A binder for this site on bacterial acyl carrier protein faces two kinds of chemistry side by side: a helical surface of methionine, leucine and alanine, and an acidic stretch of glutamate and aspartate that runs into a loop. It has to cover nonpolar side chains without leaving the neighbouring carboxylates buried and unpaired. The binder here is a nanobody. All structures and outcomes are computational predictions, and none has been measured.

Target sequence: MEKKEIESRIKKVVAHVLKLDEEEITQDANFIFDLGADSMQSMLLIAAFEEEFDIEMDVEKAQEVQTIGGAVDFIAEYL

Starting nanobody: EVQLVESGGGVVQPGRSLRLSCAASGFRARLYGVHWVRQAPGKGLEWIGNIFVGNILNYNPSLKSLVTISRDDSTNTLYLQMNSLRAEDTAIYYCARSRGIEDAFSTDIDGLGSWGKGTLVTVSS

This is the structural model for those sequences.
Amino acid sequence: MEKKEIESRIKKVVAHVLKLDEEEITQDANFIFDLGADSMQSMLLIAAFEEEFDIEMDVEKAQEVQTIGGAVDFIAEYL
Amino acid sequence: EVQLVESGGGVVQPGRSLRLSCAASGFRARLYGVHWVRQAPGKGLEWIGNIFVGNILNYNPSLKSLVTISRDDSTNTLYLQMNSLRAEDTAIYYCARSRGIEDAFSTDIDGLGSWGKGTLVTVSS
């Protein structure tokens, strides 16, 4: 799967879970500081990504991912 | 098809322990909020607790010392362990799934999407 497709699907998931406009989400956006995710929303995002991509991620390592671009790179390694 | 099937109910003496099972199919239980709820005869629904991804557990504070919720991801099955059972714990016990992943932390019983048919626990002195 190409990274641009992964990015597009990640942005859709993030927009849904965090109730944002997809157009507001950039590759260098920080989940906490730019997008406003709290600790519970971060766990919801992890579960939503696992469902979207049909993968099982290392939750501890996934929680260390800070940006949309980081999430693209992280998820790409499972695909 | 999303299904939840509770089992393990029956007649048990006061002071004993009992473990209930909730077999989930049609979804990955680890990705949703899955809840245990009970209804005693003539009473409303009482939320017991839930389990979410990363083994995050939330309990009704009044039941926290008496119950333990767990999940076995390899069998897609949830458990409710109940200890020191009392006559007042007689109820139908349900497992129920949140409507969506984003609802995993909601305790609003009316907002749950899929319910099992329940399993009856009778605590008889």

Residues are numbered sequentially along each chain, not by an antibody scheme. At the start, the binder's CDR1 faces the acidic stretch with Arg28, Arg30, Leu31 and Tyr32. In CDR2, Phe52, Val53 and Ile56 gather around target Met43, while CDR3 contributes Ile101, Glu102 and Phe105. Each mutant is made from the best design so far, the incumbent, and compared with it.

I56L changes a CDR2 isoleucine that rests against target Met43. The mutant ranks about the same, so Ile56 stays. Leucine reaches the same methionine, suggesting that either branching pattern serves. Elsewhere, binder Tyr32 loses its hydrogen bond to target Glu51 and binder Glu102 lets go of target His16, at no evident net cost.

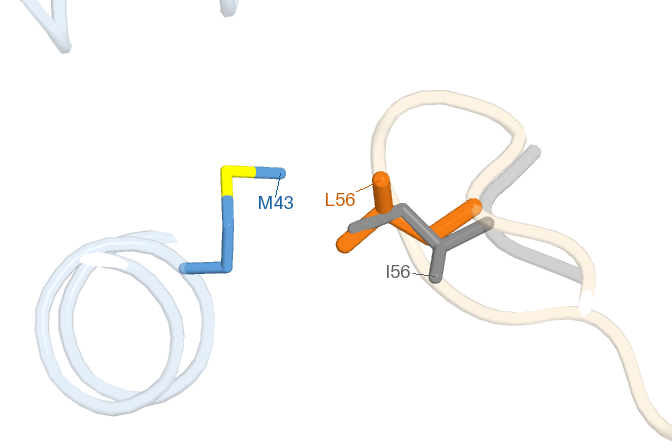
I56L beside target Met43, with the old side chain in gray, the new one in orange and the target in blue. Each close-up shows one of several predicted models, with close polar atoms joined by dashes; the text follows the consensus of the predictions, so the two can differ.

I101Y puts a phenol ring in place of the CDR3 isoleucine that lies against target Ala47, Ala48 and Glu51. It ranks worse and is dropped. No reliable bound arrangement emerges, so new contacts cannot be assigned. Alanines let a partner come close to the helix backbone, and a tyrosine may be too large for that spacing.

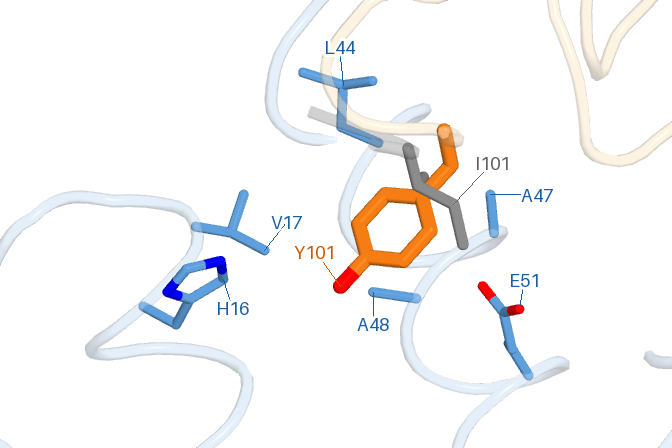
I101Y among target His16, Val17, Leu44, Ala47, Ala48 and Glu51.

I101F offers the same target alanines and Glu51 a ring without a hydroxyl in place of isoleucine. This mutant is also predicted to bind worse, and its placement is uncertain. Since both rings fare poorly, size or shape is a likelier cause than tyrosine's polarity.

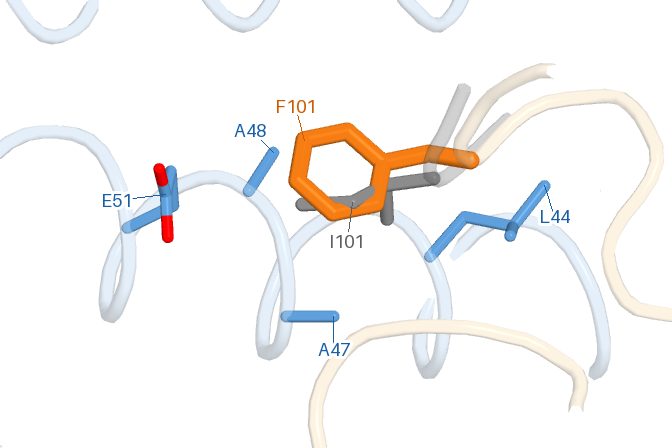
I101F with target Leu44, Ala47, Ala48 and Glu51.

In CDR1, R28K replaces an arginine that forms salt bridges with target Glu50 and Asp54 and a hydrogen bond to the backbone of Ile55. The ranking is essentially unchanged, and Arg28 is retained. Lysine keeps only the Asp54 salt bridge, which suggests that a positive charge near the acidic loop does most of what this position needs.

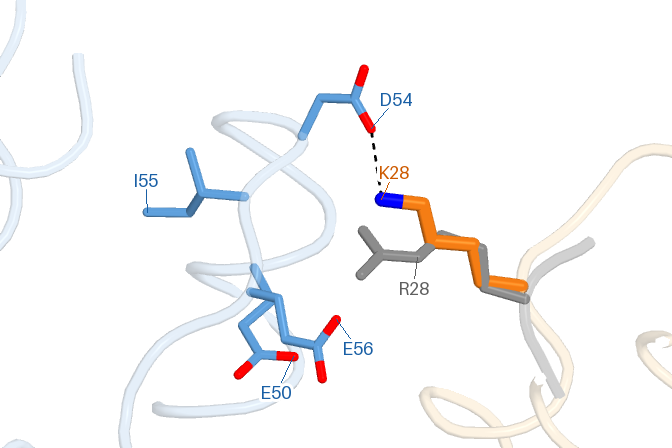
R28K next to target Glu50, Asp54, Ile55 and Glu56.

E102K reverses the charge of a CDR3 glutamate that touches target His16 and hydrogen-bonds to it. The result ranks worse than the incumbent, and the complex is too uncertain to read. Lysine cannot accept a hydrogen bond from histidine, which may explain the loss: an acidic target need not welcome positive charge everywhere.

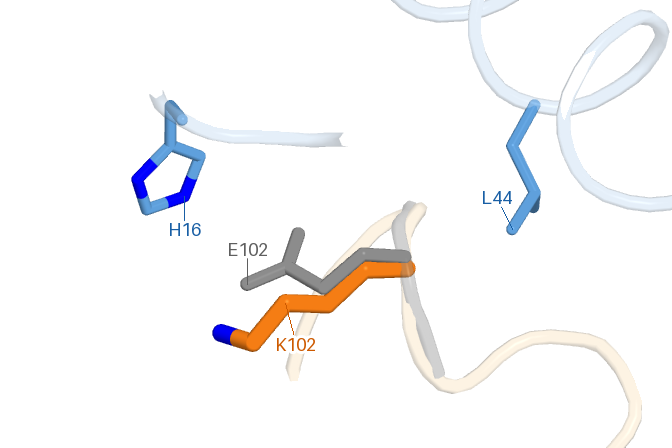
E102K near target His16 and Leu44.

With E102S, the same partner of target His16 becomes a small, neutral serine. Binding is predicted to be worse, again without a well-defined complex. Serine can form hydrogen bonds, but it may lack the reach or charge to stand in for glutamate.

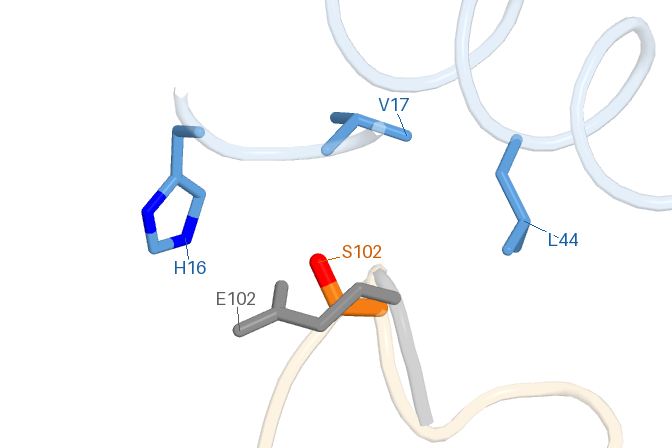
E102S with target His16, Val17 and Leu44.

F105M exchanges the CDR3 ring that covers target Met40 and Leu44 for a flexible thioether chain. It ranks worse, leaving the starting design as incumbent. The mutant has no dependable placement on the target. Being nonpolar is apparently not enough here, and an unbranched chain may present too loose a shape.

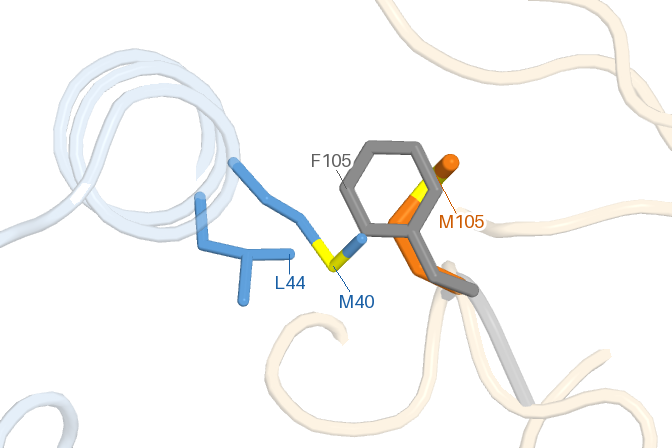
F105M beside target Met40 and Leu44.

A104Q lengthens a CDR3 alanine that only grazes target Leu44. The mutant ranks better and becomes the incumbent. Gln104 now lies against Leu44, probably using its methylene groups to cover surface that alanine can hardly reach. Binder Glu102 also gains contact with target Val17, while binder Arg28 loses its salt bridge to Asp54 and binder Phe52 leaves Met43 and Leu44. A closer CDR3 fit seems to outweigh those losses.

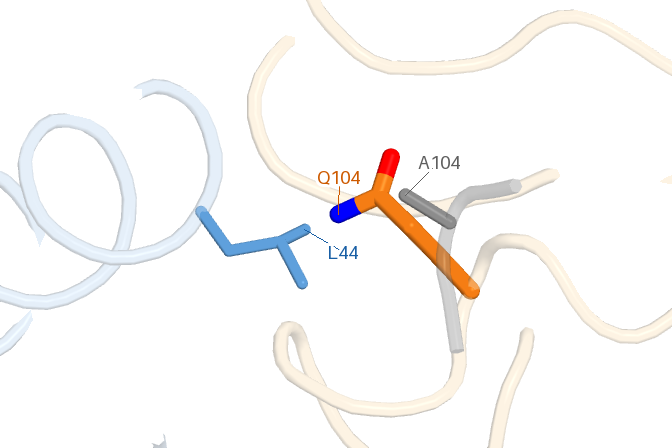
A104Q and target Leu44.

On the A104Q background, E102W substitutes an indole for the glutamate that bonds to target His16 and touches Val17. It is predicted to bind far worse, and no credible complex is found. Tryptophan adds bulk and, like lysine and serine, removes the carboxylate, which is plausibly the fault that all three share.

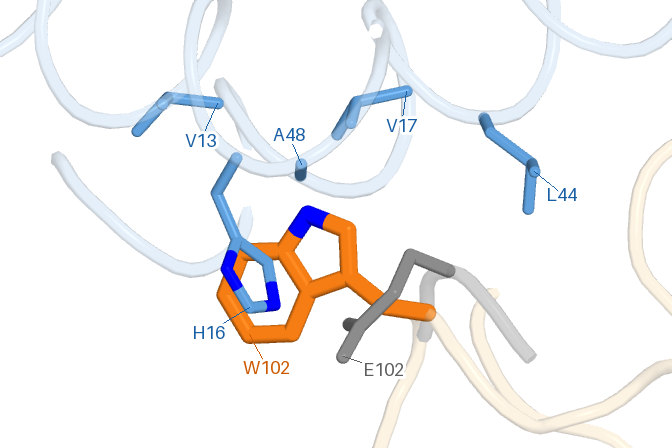
E102W among target Val13, His16, Val17, Leu44 and Ala48.

F105Y adds a hydroxyl to the ring over target Met40 and Leu44. This mutant ranks about level with the incumbent and is not kept. Tyrosine preserves both contacts, although binder Ile56 slips off target Met43. The hydroxyl appears to be tolerated without finding anything useful to do.

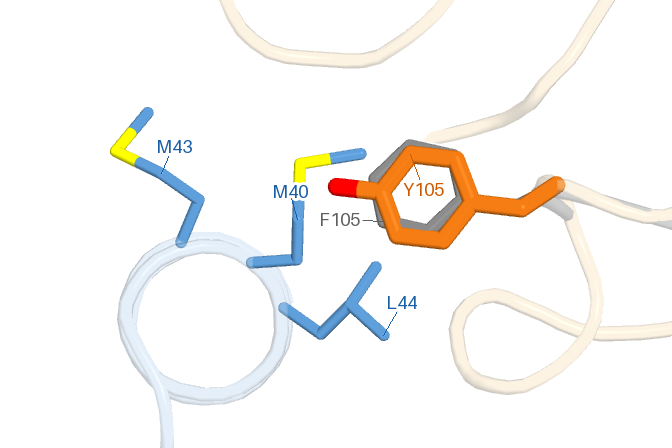
F105Y with target Met40, Met43 and Leu44.

F105L trades that same ring on target Met40 and Leu44 for a smaller, branched side chain. It ranks better, making A104Q+F105L the incumbent. Leu105 holds both contacts, binder Phe52 now meets target Met40, and binder Arg28 recovers its salt bridge with target Asp54. Leucine is more compact than the rings and less flexible than methionine, which may let the neighbouring loops seat more closely.

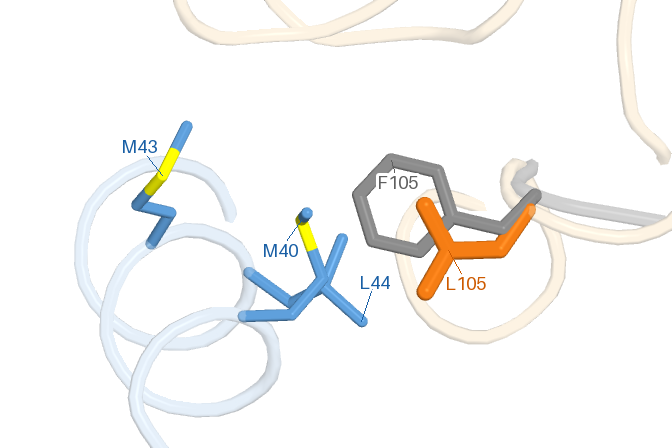
F105L with target Met40, Met43 and Leu44.

L31Y enlarges the CDR1 leucine that sits against target Ala47, Glu50 and Glu51. The mutant ranks far worse and cannot be placed with confidence. As at binder position 101, the likely difficulty is fitting a long, rigid ring where the binder already lies close to the helix.

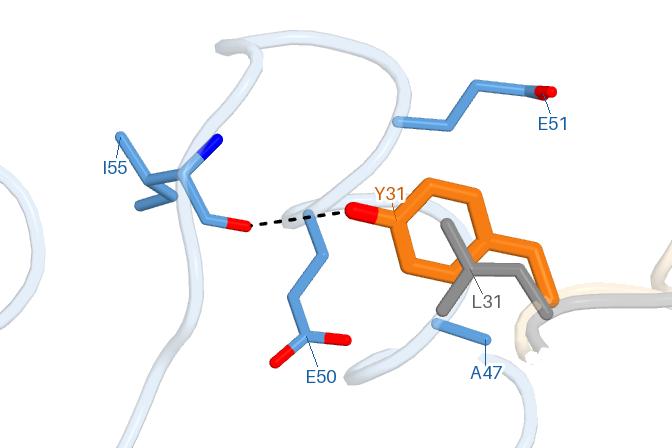
L31Y beside target Ala47, Glu50, Glu51 and Ile55.

Y32R brings a positive charge to the CDR1 position where tyrosine leans on target Glu51 and hydrogen-bonds to it. Predicted binding is far worse. A salt bridge looks plausible on paper, but there is no trustworthy complex to show one. Charge complementarity apparently cannot replace the tyrosine's particular geometry.

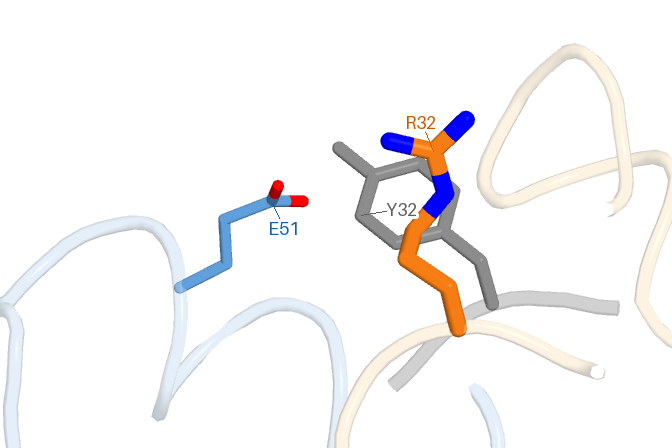
R32 replacing tyrosine in Y32R, beside target Glu51.

Y32M replaces the same tyrosine on target Glu51 with a flexible, nonpolar chain. This too ranks far worse, with the binding mode unresolved. Methionine has neither ring nor hydroxyl, so it probably makes a poor neighbour for the carboxylate.

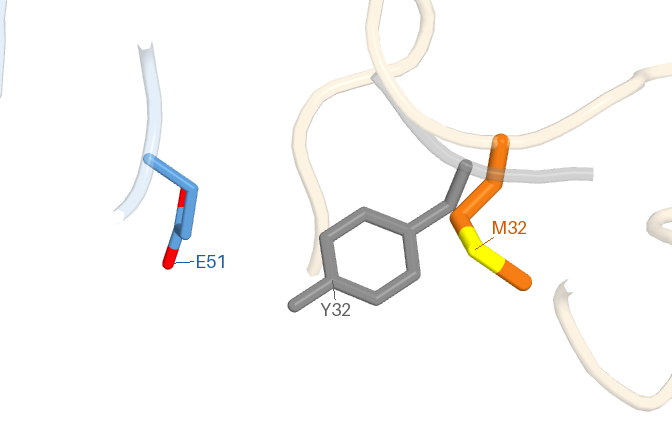
Y32M and target Glu51.

Y32W keeps an aromatic ring and a hydrogen-bond donor where tyrosine engages target Glu51. The mutant is predicted to bind far worse, so Tyr32 remains. Tryptophan still touches Glu51 but makes no hydrogen bond, and the binder shifts on the target. Binder Arg28 gives up target Asp54 and the backbones of Glu50 and Ile55 for salt bridges with Glu50 and Glu56. Because I56L loses the same Glu51 hydrogen bond without penalty, tyrosine's overall fit probably matters beyond that one bond.

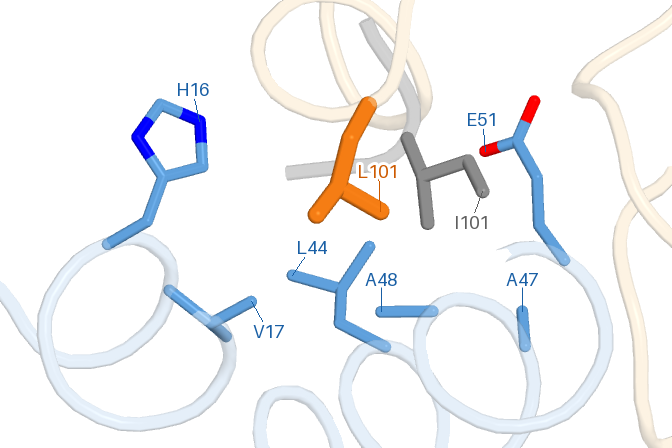
Y32W near target Ala47 and Glu51.

I101L moves a methyl branch in the side chain that contacts target Ala47, Ala48 and Glu51. It ranks far worse than the incumbent and yields no reliable complex. Leucine matches isoleucine in size, so bulk alone cannot account for this position. Taken with the two aromatic mutants, the result suggests a need for isoleucine's shape, with its branch next to the backbone.

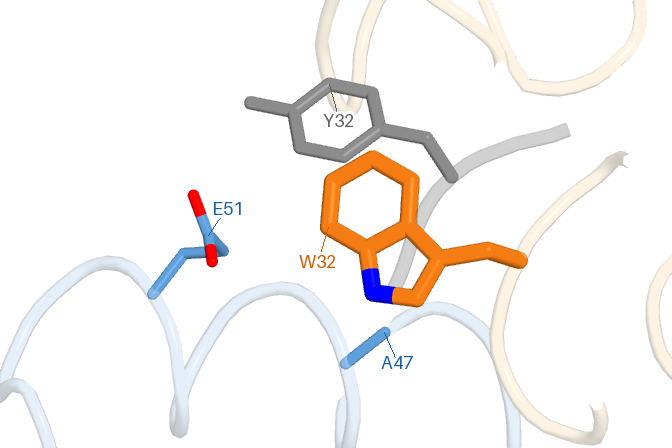
I101L among target His16, Val17, Leu44, Ala47, Ala48 and Glu51.

F52I shortens the CDR2 phenylalanine, which in the incumbent touches target Met40. The mutant ranks better, and the change is carried forward with A104Q+F105L. Ile52 makes no consistent contact with the target, so the contacts do not explain the gain. Removing the ring might ease crowding between the binder's loops, but that is conjecture.

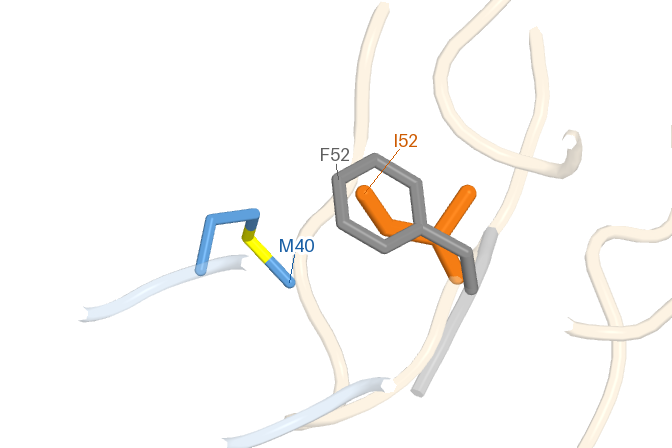
F52I and target Met40.

L105F restores the original ring in place of the leucine on target Met40 and Leu44, now with Ile52 present. It ranks far worse, and Leu105 stays. Phenylalanine touches the same two residues, but binder Arg28 loses its salt bridge to target Asp54, mirroring the gain with F105L. The ring may alter how the whole binder sits, though the contacts alone do not account for so large a drop.

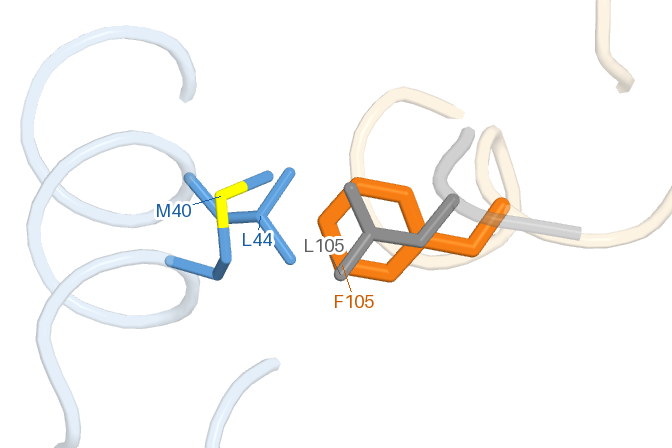
L105F beside target Met40 and Leu44.

The best design overall is F52I+A104Q+F105L. It ranks far better than the starting nanobody, and its interface is predicted with confidence.

Final sequence: EVQLVESGGGVVQPGRSLRLSCAASGFRARLYGVHWVRQAPGKGLEWIGNIIVGNILNYNPSLKSLVTISRDDSTNTLYLQMNSLRAEDTAIYYCARSRGIEDQLSTDIDGLGSWGKGTLVTVSS

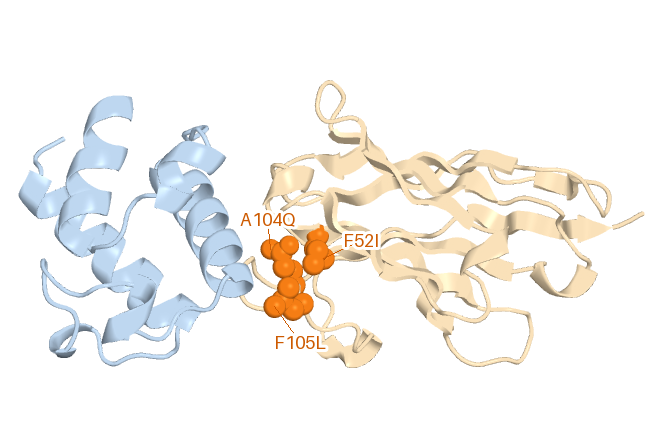
The whole final complex, with the target in pale blue, the binder in pale orange and the side chains of F52I+A104Q+F105L as orange spheres.

On the target's nonpolar helical face, the predictions favor compact, branched side chains: binder Ile101 over Ala47 and Ala48, Leu31 beside Ala47, and Leu105 on Met40 and Leu44, with Gln104 extending the cover of Leu44. In CDR2, Val53 rests on target Met43 and Ile56 ends up on Met40. This loop seems more forgiving, since position 56 accepts leucine and position 52 does better with isoleucine despite losing direct contact.

Around that face, the predictions favor specific polar partners: binder Tyr32 for target Glu51, and binder Glu102 for target His16 and Val17. The binder's arginines meet the acidic stretch, with Arg28 pairing with Glu51 and Asp54 in the final complex and Arg30 with Glu50. Lysine serves about as well at position 28, while Arg30 and Val53 are untested. The changes to avoid are tyrosine at 31, rings or leucine at 101, methionine or a return to phenylalanine at 105, and every replacement tried for Tyr32 or Glu102, including those that add positive charge against this acidic target.